Student: The target is the RteC protein from Prevotellaceae, or possibly one domain of it, and the binder is a nanobody.

The target sequence is: MTNKRKLKKAINKICNDLFAECIAYSLYNGKHDNENVDTILASIININSDFVKRISHPEPGMKPKSYYKKILNDFDKSIYEVIDNICNLG

The starting nanobody is: QWQLVESGGGLVQAGGSLRLSCTASGFTIRRADTGWYRQTAGNEREWVAFIHMTARTNYADSVKGRFTISRDNAKNTVYLQMNSLKPEDTAVYYCAAKGLWDDDPSWGQGTPVTVSS

This is the structural model for those sequences.
């Protein structure tokens, strides 16, 4: 089991890298997709904040193994949706 | 668990073209950063080209305009199209892939490319 601090660090890195990727797209392509870019950036910020909070404050009544497994699965789903949305900007 | 297999290398005359393939098993190429590297005897591996999970590409200066990296998600394969080949491009070419949670890439075994003058 990965400790909480290492897991949060990984989530922050993943989200920061995607944020930077989306910013680079905006700079490269100018105004064309600014509203879509802003929507994606906002979702990255919300995903990052939400999942860091979930790791910090486990839900009462769930076994730790099940709780973290669900967090990681939900995070993967959210992040791959973001990745697809960035891909669709190009 | 992850496996990458390169193919398409061989002997080609200067000015010629080759297309290298890197087929993945055990993971989905669309969900990984993938790159091509090359290595000559006695030297460290040199980065050649990169394709991000978001499809953004980048190239080493020495190959810009001659090499193109692409992927085919249906075939779970990343390609390196090498045009206008020079003797300096002679090397063993390696594919590397890195997933979302990975700190280190996984490597293929390499495919040799020889460009004769």

Where do they meet?

Tutor: On the target's helices, at a largely hydrophobic surface that also carries the acidic E21, D76 and D84. Numbering runs sequentially along each chain, with no antibody scheme. The structures are models, so every effect on binding is a prediction and none is a measurement.

Student: Is binding preserved with the nanobody mutations T to S at position 54 and L to K at position 100?

Tutor: No, it's predicted to be reduced. In CDR2, T54 hydrogen-bonds to target E21 and rests against I86. In CDR3, L100 lies against target I14, I79 and Y80. Serine loses a methyl group and lysine brings charge to a greasy patch, so either could hurt. The variant has no reliable placement on the target, which leaves its contacts unknown. The starting design remains the current lead.

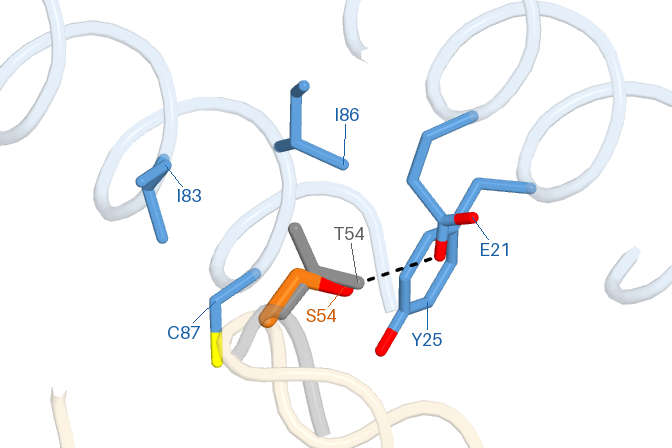
T to S at position 54, with the old side chain gray, the new one orange, and target residues including E21 and I86 blue. Dashes in these pictures mark polar contacts in a single prediction; a bond that most other predictions lack is treated as absent in the text.

Student: What verdict would you give R to Y at position 31 with W to K at position 101?

Tutor: Unfavourable; predicted binding goes down. R31 in CDR1 leans on target Y80. W101 in CDR3 nestles among target L7, A10, I11, I14, L72 and F75 and hydrogen-bonds to D76. The new contacts are uncertain, but a slender, charged lysine seems ill suited to that hydrophobic pocket.

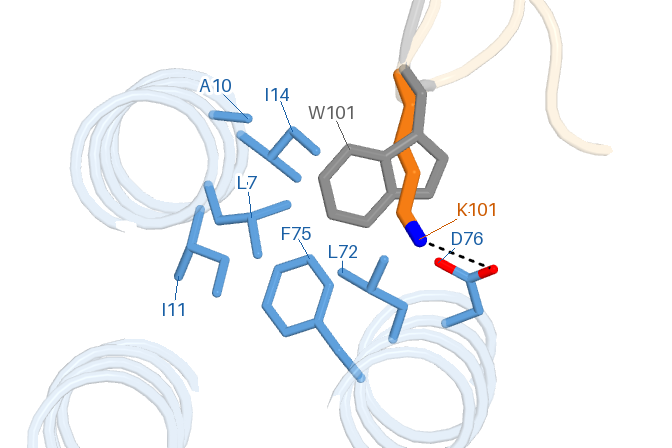
W to K at position 101, among target L7, I11, I14, F75 and D76.

Student: Up, down, or flat: R to Y at position 30, M to I at position 53 and T to M at position 54?

Tutor: Sharply down in the prediction, with no dependable binding geometry. Tyrosine cannot keep R30's salt bridge to target D84, and methionine lacks the hydroxyl that T54 offers target E21. Branched isoleucine may also fit target I83 less well than flexible M53 does.

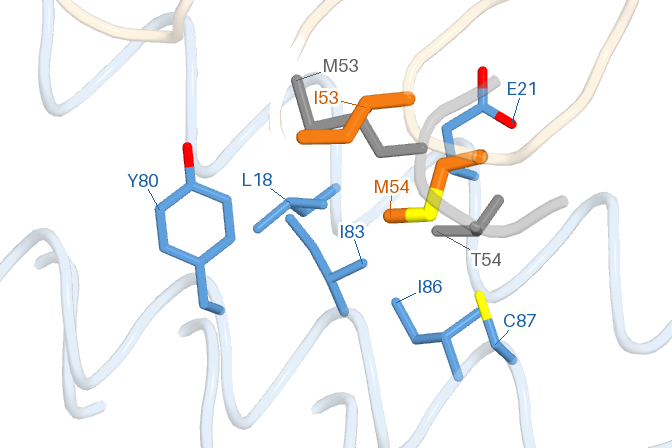
T to M at position 54 and M to I at position 53, near target E21, I83 and I86.

Student: Does binding survive R to G at position 31, T to I at position 54 and L to N at position 100?

Tutor: No, it's predicted to fall steeply. The variant's placement is unresolved, but glycine has no side chain to lay on target Y80, isoleucine has no hydroxyl for target E21, and asparagine puts a polar amide where leucine meets target I14 and I79.

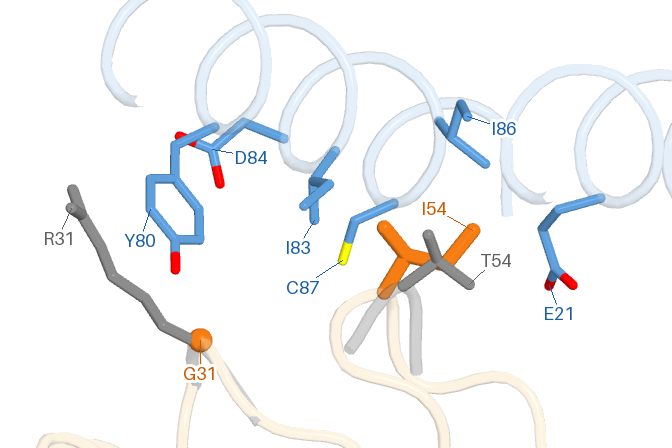
T to I at position 54 and R to G at position 31, overlaid on the earlier pose near target E21, Y80 and I86.

Student: What is your verdict on R to N at position 30 with W to F at position 101?

Tutor: Unfavourable; modelled binding goes down, and no clear complex emerges. Asparagine lacks the charge that pairs with target D84. Phenylalanine stays aromatic, but probably fills less of tryptophan's pocket and has no ring NH to offer target D76.

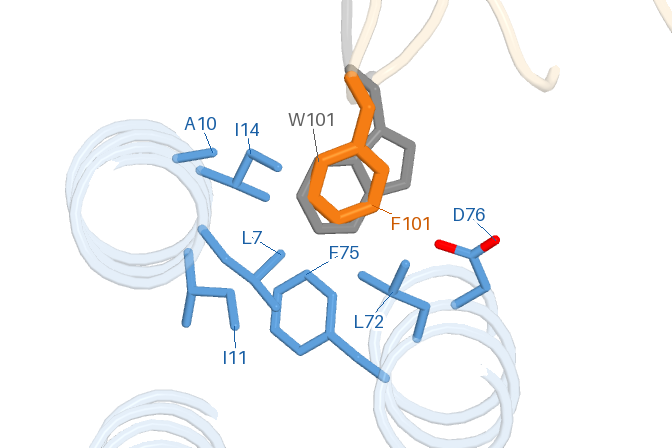
W to F at position 101, among target L7, I11, L72, F75 and D76.

Student: Which way does binding go with R to W at position 31, M to W at position 53 and W to I at position 101?

Tutor: Far down, by prediction. Bulky rings replace the flexible chains touching target Y80 and I83, while the pocket beside target F75 gets a much smaller occupant. Crowding and an unfilled cavity are both plausible, though there is no trustworthy structure to check.

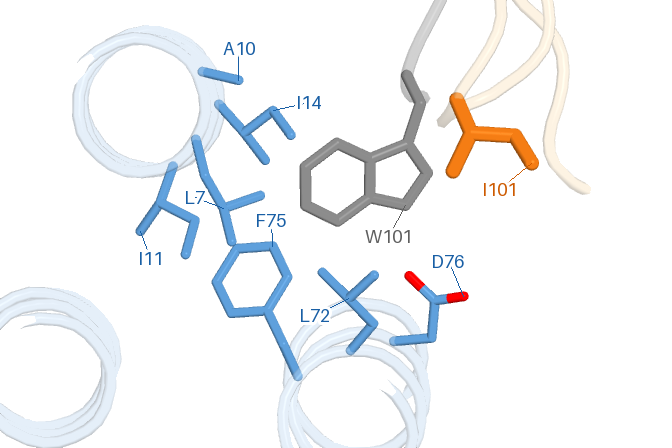
W to I at position 101, overlaid on the earlier pose among target I11, I14, F75 and D76.

Student: Is binding preserved with H to N at position 52 and T to W at position 54?

Tutor: No, it's expected to be greatly reduced. H52 and T54 both sit against target E21. The new arrangement is uncertain, but tryptophan removes threonine's hydroxyl and may be too large for the space between target E21 and I86.

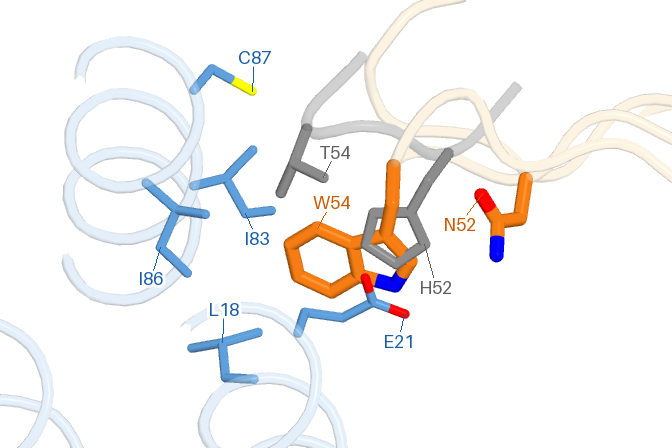
T to W at position 54 and H to N at position 52, near target L18, E21 and I86.

Student: How would you judge R to I at position 31 with R to K at position 56?

Tutor: Very unfavourable; predicted binding drops steeply, without a settled pose. R31 touches target Y80, and R56 in CDR2 forms a salt bridge with target E21. Lysine keeps the charge but lacks arginine's reach and broad hydrogen-bonding tip. That may matter, though the isoleucine could equally be responsible.

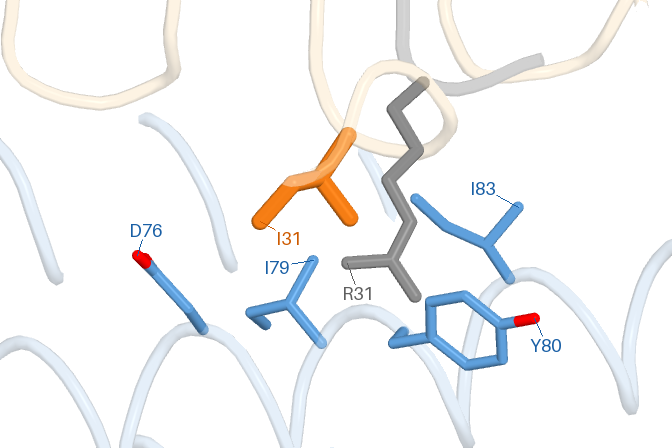
R to I at position 31, near target I79, Y80 and I83.

Student: Up, down, or flat: M to Y at position 53 with L to F at position 100?

Tutor: Down, by a large predicted margin. M53 meets target I83, and L100 meets target I14, I79 and Y80. Aromatic rings can suit such hydrophobic surfaces, yet this variant cannot be placed reliably, which suggests that shape matters at one or both positions.

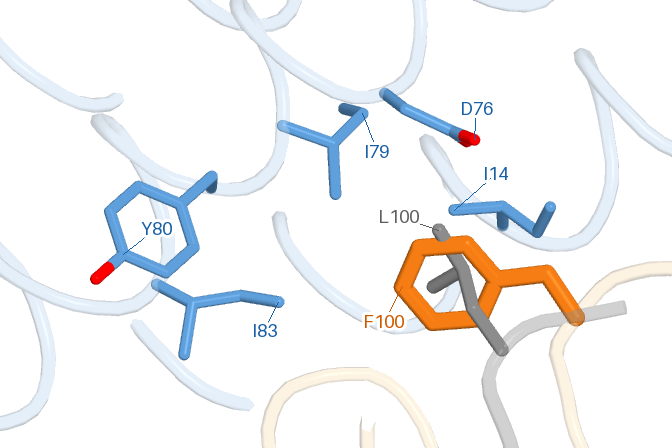
L to F at position 100, near target I14, I79 and Y80.

Student: Does binding hold with T to R at position 54 and L to Y at position 100?

Tutor: No, it's computed to be much weaker, with no clear docking arrangement. Arginine could in principle pair with target E21, but may be too long for threonine's niche. Tyrosine may likewise crowd the spot leucine occupies against target I14 and I79.

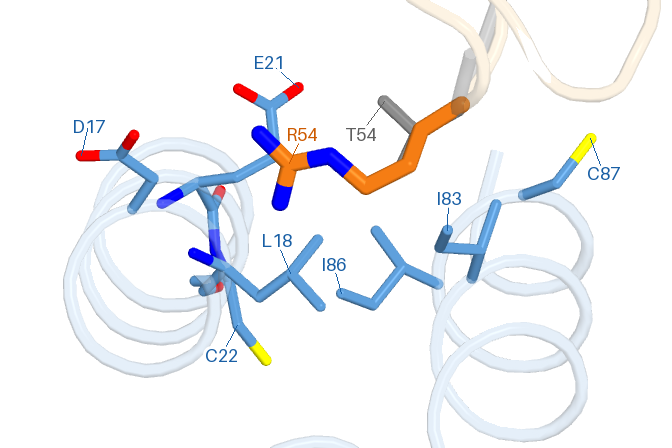
T to R at position 54, overlaid on the earlier pose near target D17, E21 and I86.

Student: What verdict would you give R to S at position 31 with W to F at position 101?

Tutor: Strongly unfavourable; predicted binding goes far down, and the new contacts are unclear. Both side chains shrink, probably covering less of target Y80 and the pocket by target F75. Phenylalanine fares worse here than alongside the binder's N30, so the accompanying mutation appears to matter.

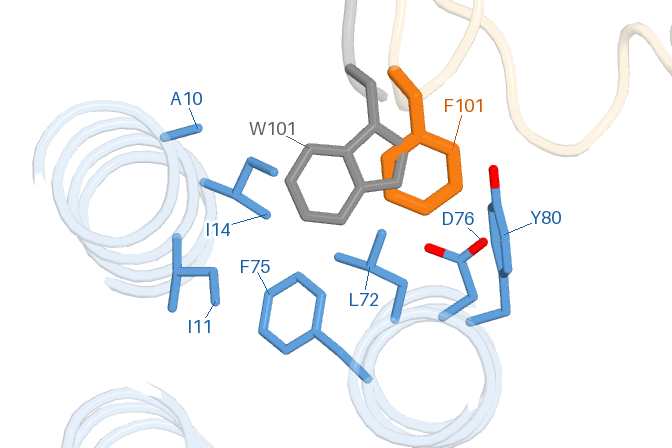
W to F at position 101, overlaid on the earlier pose near target I11, F75, D76 and Y80.

Student: Is binding up, down, or flat with H to Y at position 52 and D to Q at position 102?

Tutor: Flat, in the prediction. H52 touches target E21, whereas Y52 has no lasting contact, and position 102 in CDR3 has none before or after. The histidine contact seems dispensable, unless the mutations offset each other. The starting design is still the current lead.

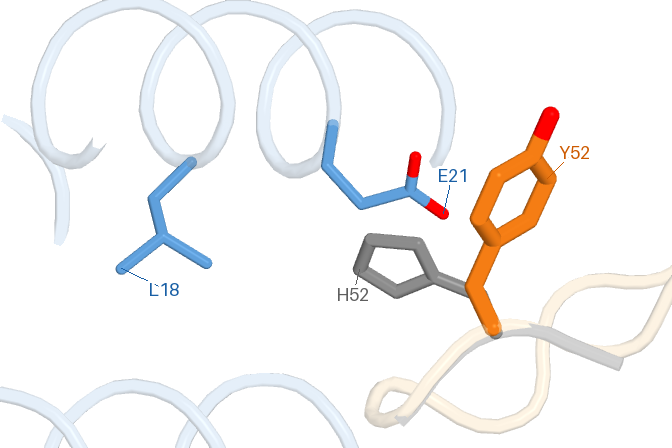
H to Y at position 52, near target L18 and E21.

Student: Is binding preserved with R to F at position 56 and L to H at position 100?

Tutor: No, it's predicted to be far weaker, and the variant's position on the target is uncertain. Phenylalanine cannot form R56's salt bridge with target E21, and histidine's polar ring probably suits target I14 and I79 less well than leucine does.

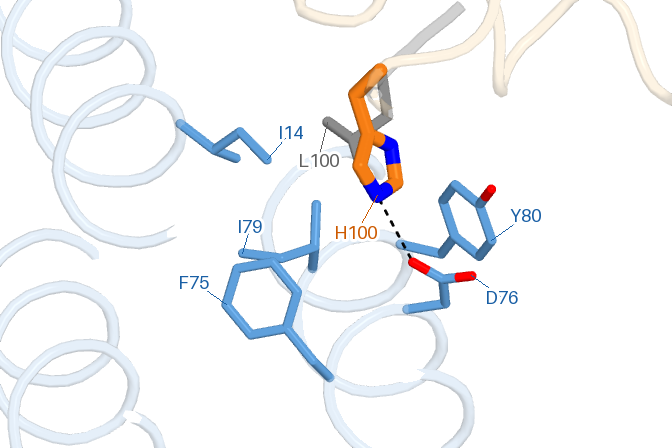
L to H at position 100, near target I14, I79 and Y80.

Student: What is your verdict on R to N at position 30 with L to I at position 100?

Tutor: Favourable; predicted binding goes up. N30 gives up the salt bridge to target D84 and only grazes I83, but the binder's R31 now pairs with that aspartate. I100 keeps leucine's partners, target I14, I79 and Y80. Its different branching may fit better, though neither mutation can be credited alone. This becomes the current lead.

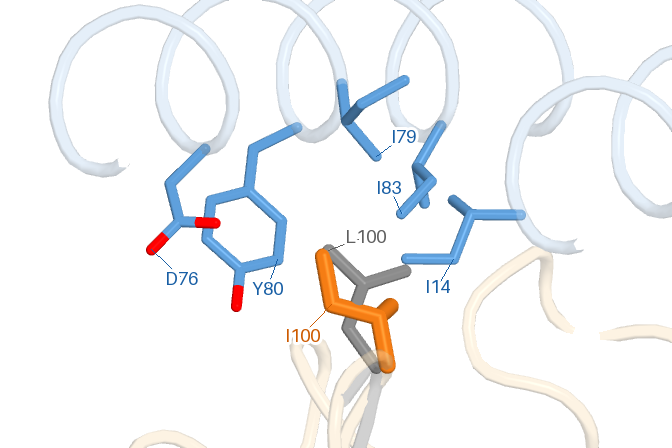
L to I at position 100, near target I14, I79 and Y80.

Student: Up, down, or flat: F to Y at position 27, R to Y at position 31 and D to E at position 104?

Tutor: Up, by prediction, and all three join the current lead. Y31 trades arginine's salt bridge with target D84 for a hydrogen bond and lies across target Y80, I83 and D84, while I100 loses touch with target Y80. Positions 27 and 104 have no steady contact before or after. The broader coverage by Y31 is a plausible cause, but it is not tested alone.

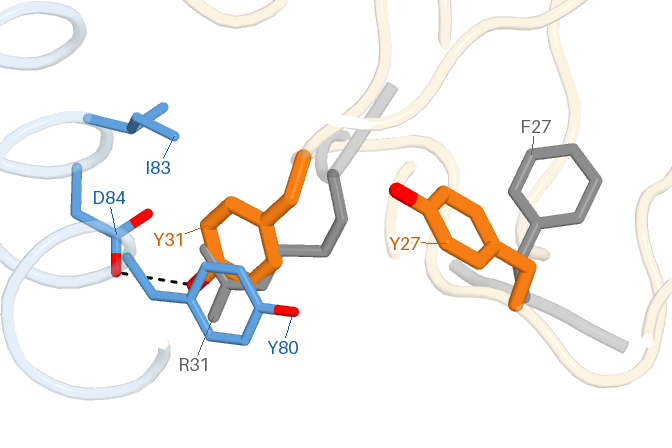
R to Y at position 31 and F to Y at position 27, with target Y80, I83 and D84.

Student: Does binding hold with N to L at position 30 and W to V at position 101?

Tutor: No, modelled binding falls steeply, with no dependable pose. N30 only brushes target I83 and D84, so valine is the likelier cause. It is probably too small for tryptophan's pocket, and its side chain cannot hydrogen-bond to target D76.

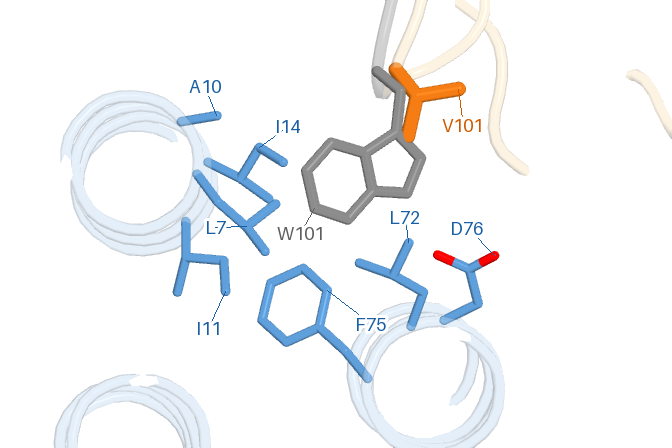
W to V at position 101, overlaid on the earlier pose among target L7, I11, F75 and D76.

Student: How would you judge I to V at position 29 with Y to R at position 31?

Tutor: Neutral; predicted binding is flat, and the current lead stays. R31 keeps the contact with target Y80, loses I83 and regains the salt bridge to D84. Position 29 has no lasting contact either way. Arginine and tyrosine seem comparable here, which cautions against crediting the earlier gain to Y31 alone.

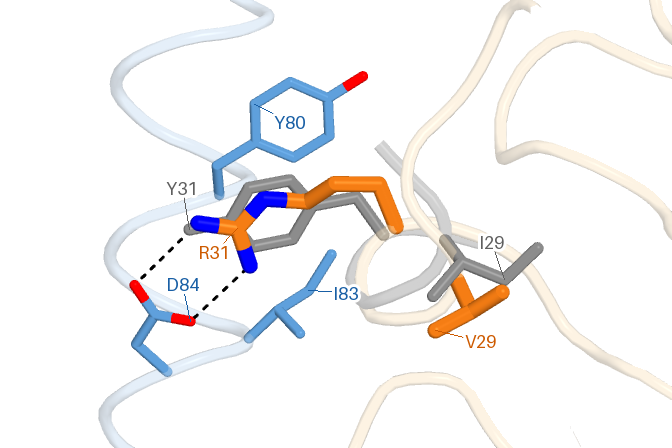
Y to R at position 31 and I to V at position 29, with target Y80, I83 and D84.

Student: Which way does binding go with T to P at position 28 and D to Q at position 102?

Tutor: Up in the prediction, and both enter the current lead. T28 has no steady contact and P28 just skims target Y80, while position 102 still has no lasting partner. The contacts don't explain the gain, though proline might stiffen CDR1 in a useful shape.

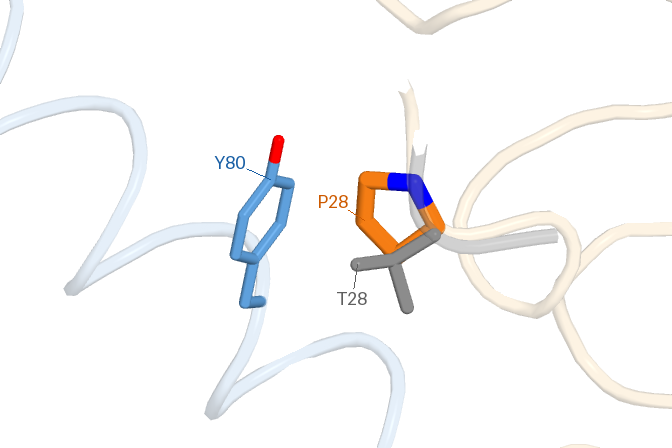
T to P at position 28, near target Y80.

Student: Is binding preserved with T to W at position 54 and R to M at position 56?

Tutor: No, it's expected to be greatly reduced. The new contacts are unknown, but the mutations remove both the hydroxyl and the positive charge that engage target E21, and tryptophan may crowd target I86. The current lead is unchanged.

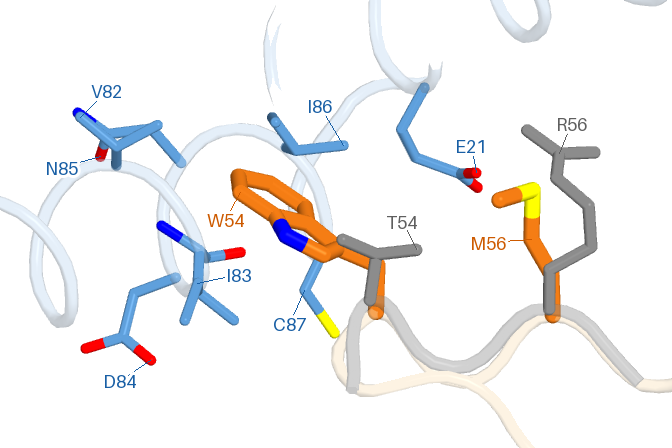
T to W at position 54 and R to M at position 56, overlaid on the earlier pose near target E21, I83 and I86.

Student: Which design is best overall?

Tutor: The current lead, which differs from the start by Y27, P28, N30, Y31, I100, Q102 and E104. Its predicted binding is far better, and its interface is modelled with confidence.

Its sequence is: QWQLVESGGGLVQAGGSLRLSCTASGYPINYADTGWYRQTAGNEREWVAFIHMTARTNYADSVKGRFTISRDNAKNTVYLQMNSLKPEDTAVYYCAAKGIWQDEPSWGQGTPVTVSS

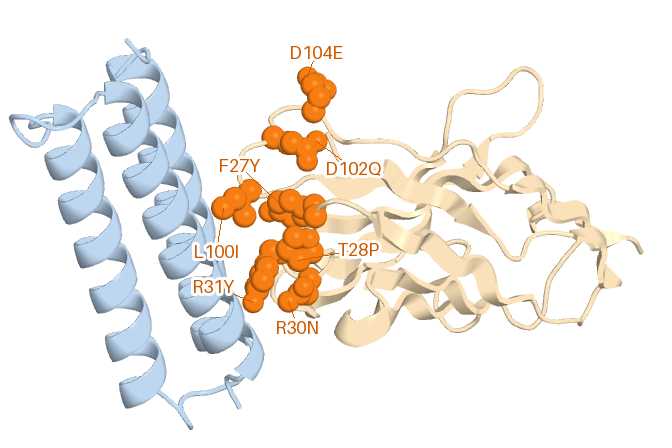
The whole final complex, with the target pale blue, the binder pale orange, and side chains that differ from the start as orange spheres.

Student: So what does this target want from a binder?

Tutor: The predictions favour tryptophan at binder position 101, filling the hydrophobic pocket and hydrogen-bonding to target D76, beside isoleucine or leucine at 100 against target I79. In CDR2 they favour methionine at 53 against target I83, with threonine at 54 and arginine at 56 engaging target E21; position 52 seems more tolerant. At 31, tyrosine or arginine can touch target Y80 while bonding to D84.

Because the mutations come in groups, individual blame is uncertain. Still, the predictions argue against smaller or charged residues at 101, polar or aromatic ones at 100, branched or bulky ones at 53, and replacing T54 or R56.